# Reading a nanobody interface through its mutants

The starting design was a 126-residue nanobody (VHH) modelled against a DNA-binding protein from Actinomycetes. All structures here were computed, and every effect came from comparing predicted interfaces, with nothing measured. Residues are numbered sequentially along each chain, without an antibody numbering scheme.

Target sequence: MDPLLTVEEAADLLHTSVRFVRRLIAERRVEFVKVGRHVRITESALIAFVLAGTVAPITIPKQRRAA

Starting nanobody: QVQLQESGGGLVAAGGSLRLSCAASGNISRMTALGWYRQAPGKERELVASIFFFSVTNYADSVKGRFTISRDNAKNTVYLAMASLKPEDTAVYYCAATRRLYGYPVLSDESDYDYWGQGTQVTVSS

Predicted starting complex, target first:
Amino acid sequence: MDPLLTVEEAADLLHTSVRFVRRLIAERRVEFVKVGRHVRITESALIAFVLAGTVAPITIPKQRRAA
Amino acid sequence: QVQLQESGGGLVAAGGSLRLSCAASGNISRMTALGWYRQAPGKERELVASIFFFSVTNYADSVKGRFTISRDNAKNTVYLAMASLKPEDTAVYYCAATRRLYGYPVLSDESDYDYWGQGTQVTVSS
Repeated sequence: MDPLLTVEEAADLLHTSVRFVRRLIAERRVEFVKVGRHVRITESALIAFVLAGTVAPITIPKQRRAA
Repeated sequence: QVQLQESGGGLVAAGGSLRLSCAASGNISRMTALGWYRQAPGKERELVASIFFFSVTNYADSVKGRFTISRDNAKNTVYLAMASLKPEDTAVYYCAATRRLYGYPVLSDESDYDYWGQGTQVTVSS
């Protein structure tokens, strides 16, 4: 079981507002867990959200035979 | 802007233990990765341990099973618990941090870290 993050902790790690994280939860754009009356986001879910939003830079591969 | 300051170094006999602390002047809850590096005389600085987010840890093979990295956001502090110390662990230990989200799952290159402490000396006598 990975750590359960509060909305505040998730917002801090994402460098976003708490409101933004609450919106992600309301729109079901991040996996979350209910613990009693509280909503928590697993660390794995937050990582998956970041990875899903990652845009790779455009690169031009340099082959070993480039000349 | 974050300033990091290490403490807890010193002289210890082989087989002993130390706990290094790294106090941050800023809010470490915003740091996506925290790490400890070390540099022995005449060698390049090397990763000892890192923690991505709150629990994703990575350790150098030479310290695995003996060292434990942890973070305490409430105290704005990062720790390195060192056990079963060996003379080859003798080095200056540096705390490092970054806010980068890019580069996961491995932030092991020292160029991945934006903030550095001044270092604390650990000396392990045989």

The nanobody sat on a largely helical surface. In CDR1, S29 hydrogen-bonded to the target's D12, while R30 lay against D12 and H15. In CDR2, F52 rested on the target's I47, F53 on L13, E43, L46 and I47, and F54 on L5, E9 and L13, with S55 beside P3 and hydrogen-bonded to E43. From CDR3, R99 reached the target's H15, and Y104 met I47 and L51.

Each mutant was built from the running best and compared with it. Substitutions always refer to the nanobody.

1. The first mutant was F53→Y/V56→L. F53 had nestled among the target's L13, E43, L46 and I47, while V56 only grazed E43 and I47. The pair was expected to reduce affinity, and the starting design stayed. No reliable binding pose emerged. A tyrosine hydroxyl may be awkward to bury among mostly nonpolar side chains, although the leucine could also have been responsible.

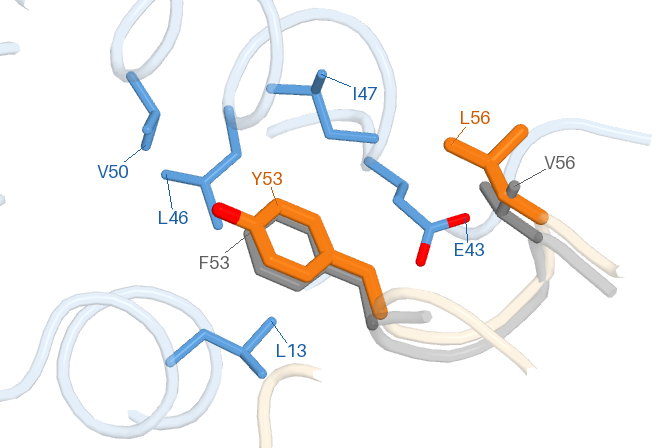
F53→Y/V56→L near the target's L13, E43, L46 and I47, with old side chains in gray, new ones in orange and target residues in blue. In every panel, a dashed line is a polar contact in that particular model; only those that persist from model to model count as bonds in the text.

2. L101→R replaced a CDR3 leucine that lightly brushed the target's L13, L14 and V50. This single substitution was predicted to reduce affinity and was dropped. The model could not place the mutant with confidence. All three neighbours are hydrophobic, so arginine probably brought a charge to a spot with nothing to compensate for it.

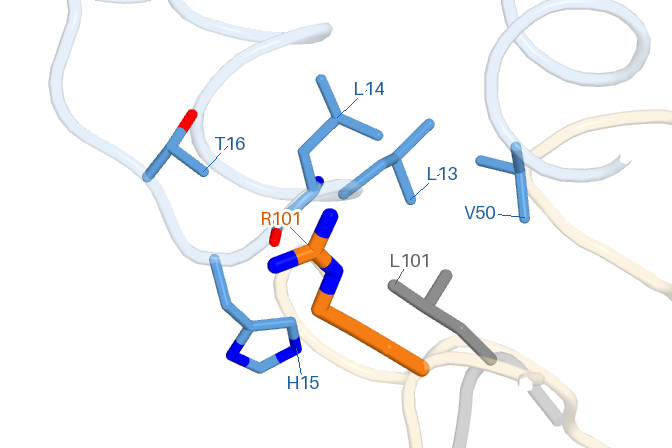
L101→R beside the target's L13, L14, H15 and V50.

3. F54→Y/Y104→R changed two aromatic residues. F54 had lain against the target's L5, E9 and L13, with its backbone hydrogen-bonded to E43, and Y104 had covered I47 and L51. Together the substitutions were expected to enhance affinity, and the mutant became the running best. Y54 kept the phenylalanine's contacts, R104 merely skimmed L51, and the nanobody's L101 now pressed against the target's L14. That added hydrophobic contact may have helped, but neither substitution can take the credit alone.

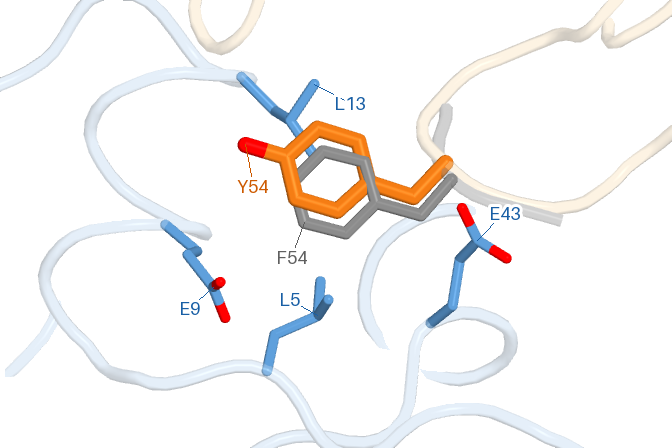
F54→Y with the target's L5, E9, L13 and E43.

4. Next came R30→D/F53→V. In the running best, R30 formed a salt bridge with the target's D12, leaned on H15 and hydrogen-bonded to it through the backbone, while F53 still sat among L13, E43, L46 and I47. A large reduction in affinity was expected, so the pair was discarded. There was no trustworthy pose to inspect. Aspartate would put a negative charge beside the acidic D12, and valine would fill much less space than the ring, so either could have done harm.

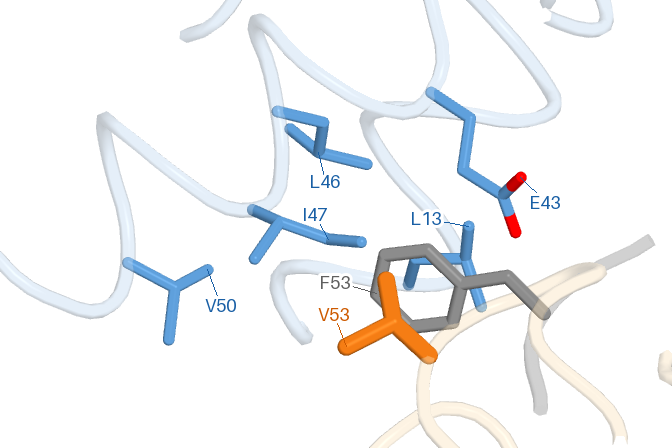
F53→V among the target's L13, E43, L46, I47 and V50.

5. F53→V/S55→K combined the same valine with a substitution two positions along. Besides the ring's contacts with the target's L13, E43, L46 and I47, this involved S55, which touched P3 and hydrogen-bonded to E43 through both backbone and side chain. The prediction was for sharply reduced affinity, and the running best held. The complex could not be modelled confidently. Lysine might look like a natural partner for E43, but it is too long to copy serine's close hydrogen bond. Its effect could not be separated from the loss of the ring.

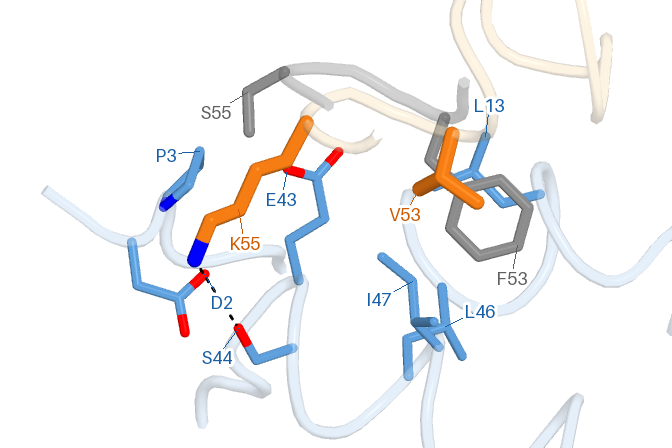
F53→V/S55→K near the target's P3, L13, E43, L46 and I47.

6. F53→L/Y54→D replaced neighbouring CDR2 rings, the first set against the target's L13, E43, L46 and I47 and the second against L5, E9 and L13. Affinity was expected to be greatly reduced, and neither substitution was kept. No dependable pose was found. Aspartate near the target's E9 and E43 plausibly invited repulsion, while leucine may have been a poor match for the space F53 had filled.

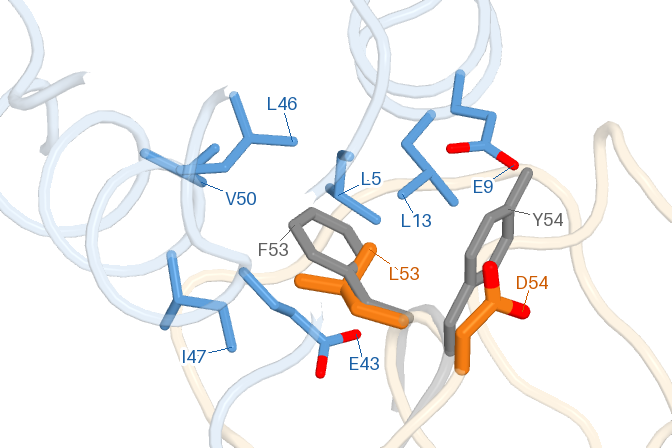
F53→L/Y54→D laid onto the earlier design's pose, with the target's L5, E9, L13, E43, L46 and I47.

7. In Y54→R/G103→N, the tyrosine had rested on the target's L5, E9 and L13, and the glycine had made only glancing contact with L51 and T54. This mutant was expected to reduce affinity and was set aside. Its placement on the target was uncertain. Arginine could in principle pair with E9, but its charge may not suit the adjacent leucines. Replacing glycine could also have altered the shape of CDR3.

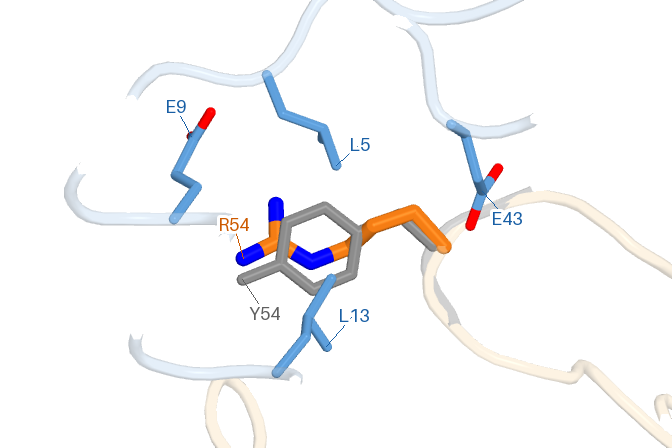
Y54→R facing the target's L5, E9, L13 and E43.

8. R30→K/Y54→L exchanged the arginine that engaged the target's D12 and H15, along with the tyrosine on L5, E9 and L13. Predicted affinity was about the same, leaving the running best in place. K30 still touched D12 and kept the backbone hydrogen bond to H15, though the salt bridge was gone. L54 lay against L5 and retained its backbone bond to E43. Preserving those backbone bonds, along with each side chain's general character, may have been enough.

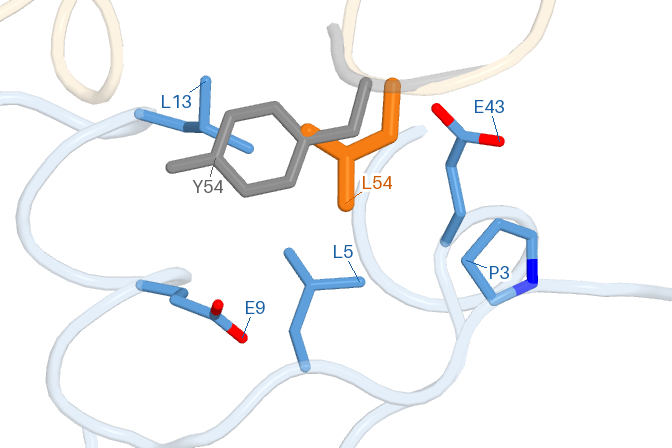
Y54→L with the target's P3, L5, E9, L13 and E43.

9. Y54→M changed only the tyrosine that covered the target's L5, E9 and L13. It was expected to leave affinity essentially unchanged and was not adopted. Methionine made no steady side-chain contact with those residues, but the backbone hydrogen bond to E43 survived. This suggested that an aromatic ring was dispensable here and that the backbone did much of the work.

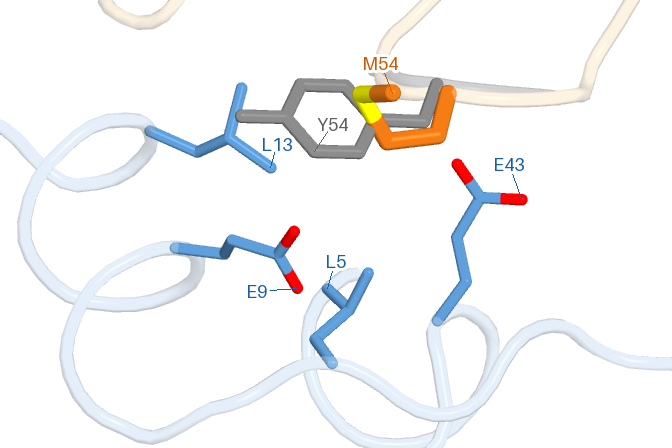
Y54→M beside the target's L5, E9, L13 and E43.

10. Y54→L/R104→Y replaced the ring on the target's L5, E9 and L13 and reverted the arginine that skimmed L51. Little change in affinity was expected, and the running best remained. L54 met L5 and L13 and still bonded to E43, while Y104 recovered its contacts with I47 and L51. Since the tyrosine could return without a net penalty, arginine at 104 did not appear essential, although the two substitutions might have offset each other.

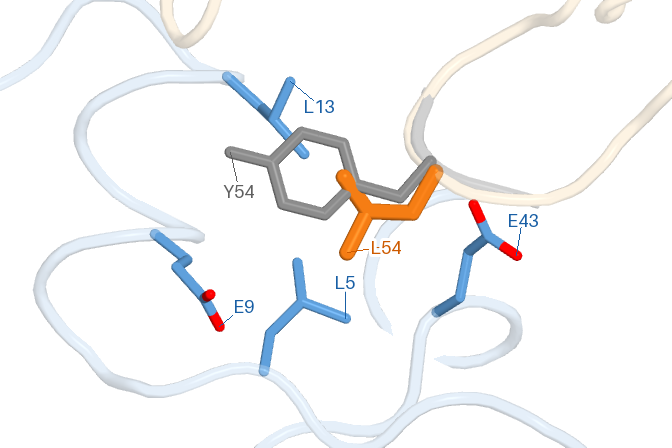
Y54→L against the target's L5, E9, L13 and E43.

11. F53→L/Y54→L put leucines in place of the rings that together spanned the target's L5, E9, L13, E43, L46 and I47. The double substitution was expected to reduce affinity, so it went no further. It yielded no convincing pose. Leucine at 54 had been tolerated in mutants 8 and 10, which made F53→L the likelier cause. Hydrophobicity alone was apparently insufficient at 53, where the size and flat shape of phenylalanine may matter.

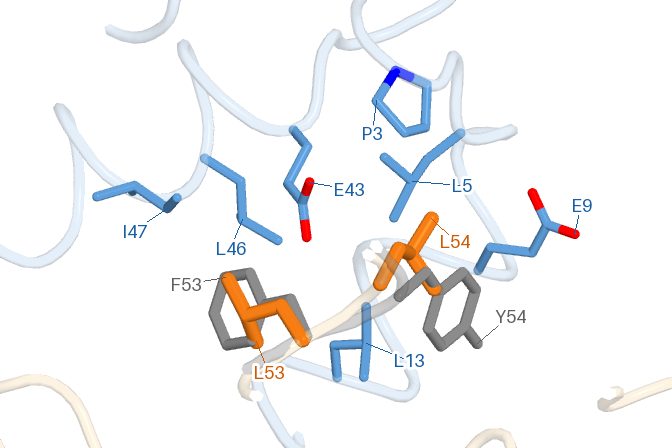
F53→L/Y54→L with the target's P3, L5, E9, L13, E43, L46 and I47.

12. G103→P/P105→I altered two CDR3 residues at the rim of the interface. G103 had grazed the target's L51 and T54, and P105 had grazed L51. Enhanced affinity was expected, making this the new running best. The contacts remained faint, with P103 near L51 and I58 and I105 near I47, and did not explain the gain. Proline restricts the backbone, so moving it may have favored a better loop shape.

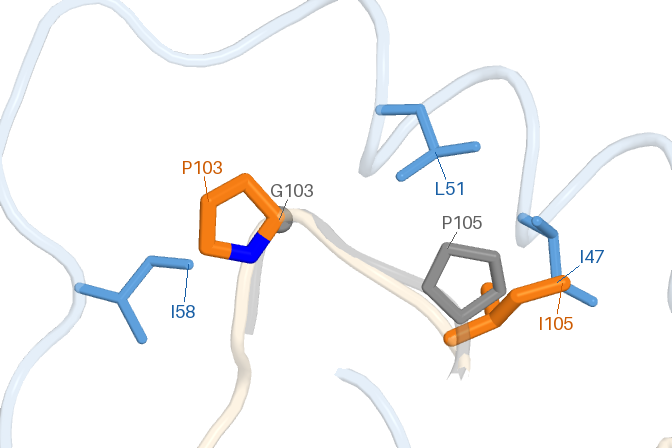
G103→P/P105→I with the old binder laid onto the new pose, near the target's I47, L51 and I58.

13. V56→I/R100→F enlarged a valine that just reached the target's E43 and I47 and replaced an arginine with no lasting target contact. The mutant was expected to reduce affinity and was not carried forward. Yet I56 settled against E43 and I47, and F100 met the target's P61. The contacts offered no explanation, a reminder that touching more of the target need not improve a prediction.

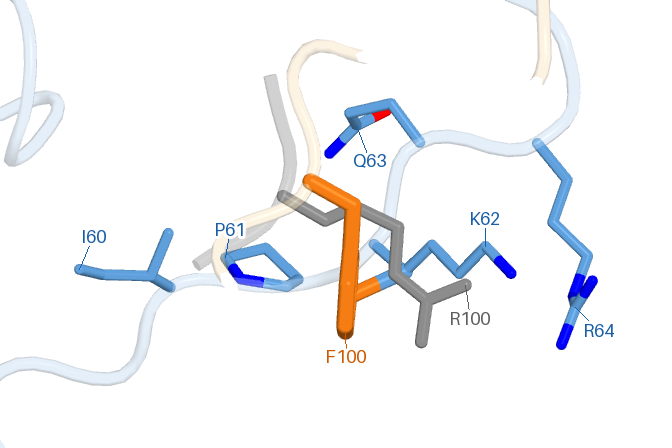
R100→F alongside the target's I60, P61, K62, Q63 and R64.

14. N27→S/R99→T shortened two side chains. N27 had no stable contact with the target, whereas R99 leaned on H15 and hydrogen-bonded to it through the backbone. These substitutions were expected to enhance affinity, and both entered the running best. S27 stayed clear of the target, and T99 preserved both interactions with H15. A compact threonine may have done the same job with less flexibility to lose, but the contacts did not reveal which substitution mattered.

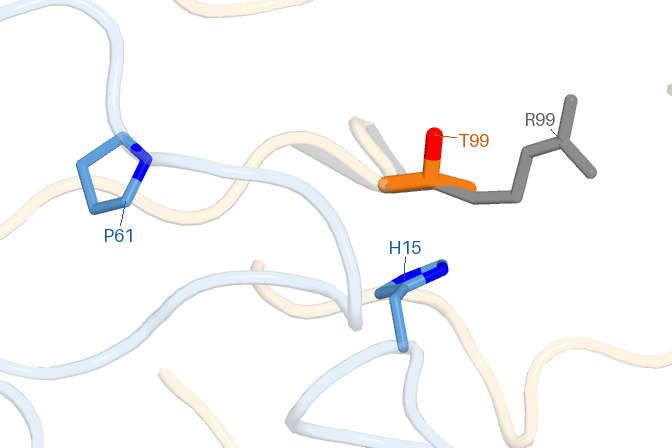
R99→T with the target's H15 and P61.

15. L107→Y changed a CDR3 residue that did not consistently touch the target. On its own it was predicted to enhance affinity, and it joined the running best. Y107 made no steady target contact either. The gain belonged to this substitution, but any mechanism was presumably indirect, perhaps through support for the conformation of CDR3.

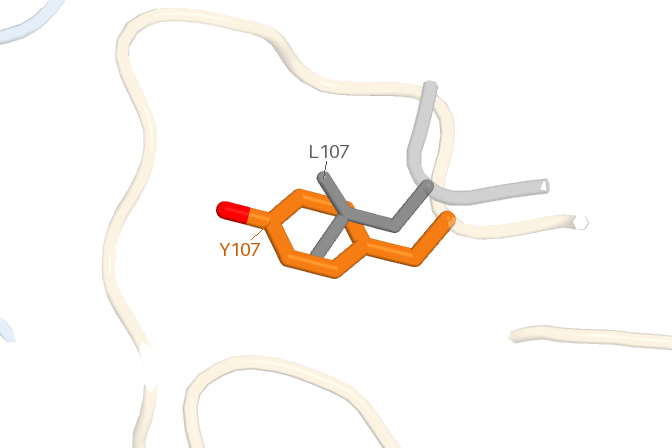
L107→Y, with no target residue close enough to be drawn.

16. V106→D/D112→V removed an acidic side chain from one CDR3 position and added one at another, neither in regular contact with the target. Expected affinity hardly moved, and the running best was retained. The new residues also stayed off the target. Elsewhere, the nanobody's S29 settled against the target's D12 while R30 lost a hydrogen bond to H15, small shifts that may have cancelled out.

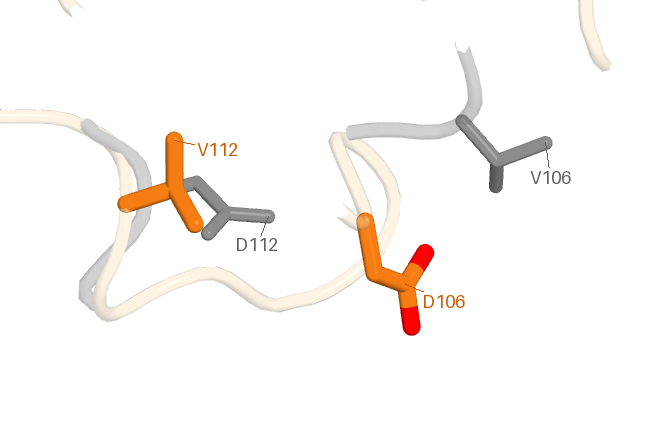
V106→D/D112→V with the old binder laid onto the new pose and no target residue close enough to be drawn.

17. I105→Y placed a ring where isoleucine had lightly touched the target's I47. No appreciable effect on affinity was expected, so I105 stayed. Y105 rested against the target's L51 instead. This rim position seemed able to accept a larger side chain without benefiting from the firmer contact.

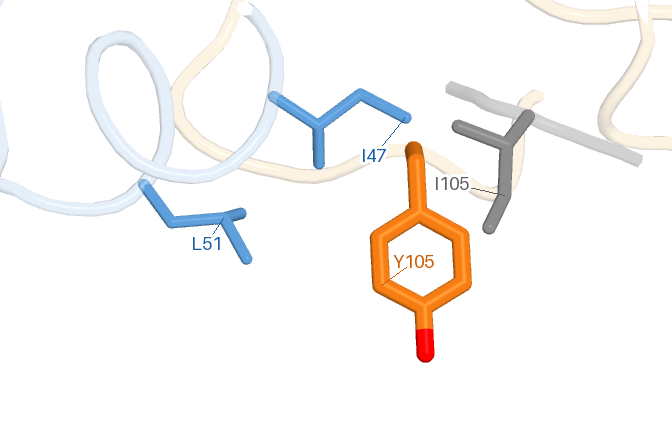
I105→Y near the target's I47 and L51.

18. Y54→L/T99→S trimmed the tyrosine on the target's L5, E9 and L13 and the threonine against H15. The pair was expected to leave affinity roughly where it was, and the running best stood. L54 touched P3, L5 and L13, while S99 no longer lay against H15. Both kept their backbone hydrogen bonds, to E43 and H15 respectively, which may be why the smaller side chains were tolerated.

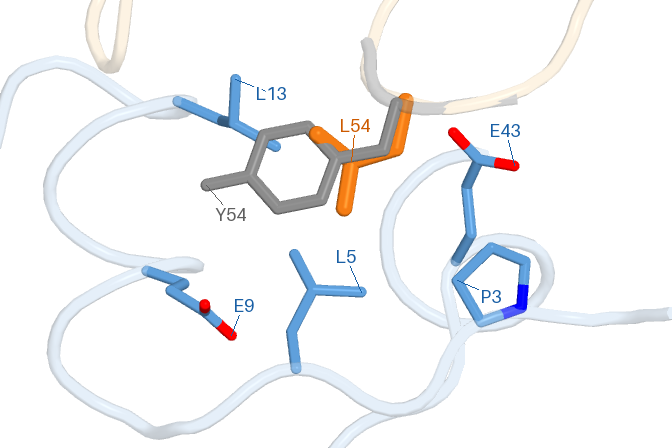
Y54→L among the target's P3, L5, E9, L13 and E43.

The best design overall was mutant 15, carrying N27→S/F54→Y/R99→T/G103→P/Y104→R/P105→I/L107→Y. Its interface was modelled with confidence, and it was expected to have greatly enhanced affinity relative to the start.

Final nanobody: QVQLQESGGGLVAAGGSLRLSCAASGSISRMTALGWYRQAPGKERELVASIFFYSVTNYADSVKGRFTISRDNAKNTVYLAMASLKPEDTAVYYCAATTRLYPRIVYSDESDYDYWGQGTQVTVSS

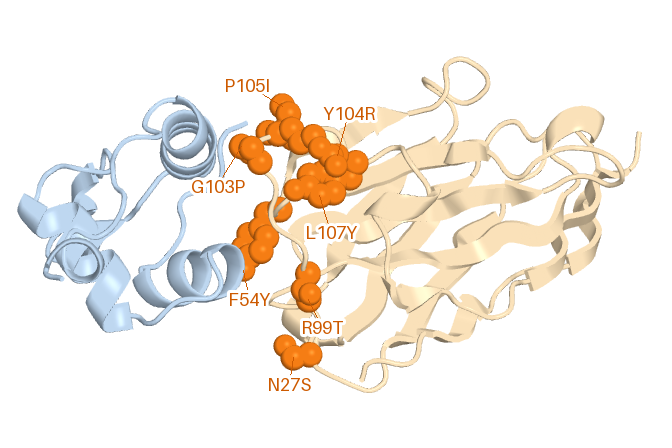
The whole final complex, with the target in pale blue, the nanobody in pale orange and side chains that differ from the start as orange spheres.

For this target, the predictions favored a hydrophobic centre flanked by hydrogen bonds. At the centre, the nanobody's F53 met the target's L13, E43, L46 and I47, supported by F52 on I47 and L101 on L14 and V50. Every mutant that replaced F53 fared worse, though each carried another substitution. Around it, the preferred arrangement had the nanobody's S55 and the backbone of 54 bonded to the target's E43, S29 and a basic residue at 30 beside D12, and the backbones of 30 and 99 bonded to H15. Position 54 accepted tyrosine, leucine or methionine, and a small threonine or serine sufficed at 99. In CDR3, P103 with I105, and Y107, were favored despite little or no direct contact.

The predictions argued most directly against arginine at 101. With less certainty, because these substitutions came in pairs, they also argued against smaller or more polar residues at 53, charge at 54, aspartate at 30 and lysine at 55. Extra contact at the rim was not reliably rewarded.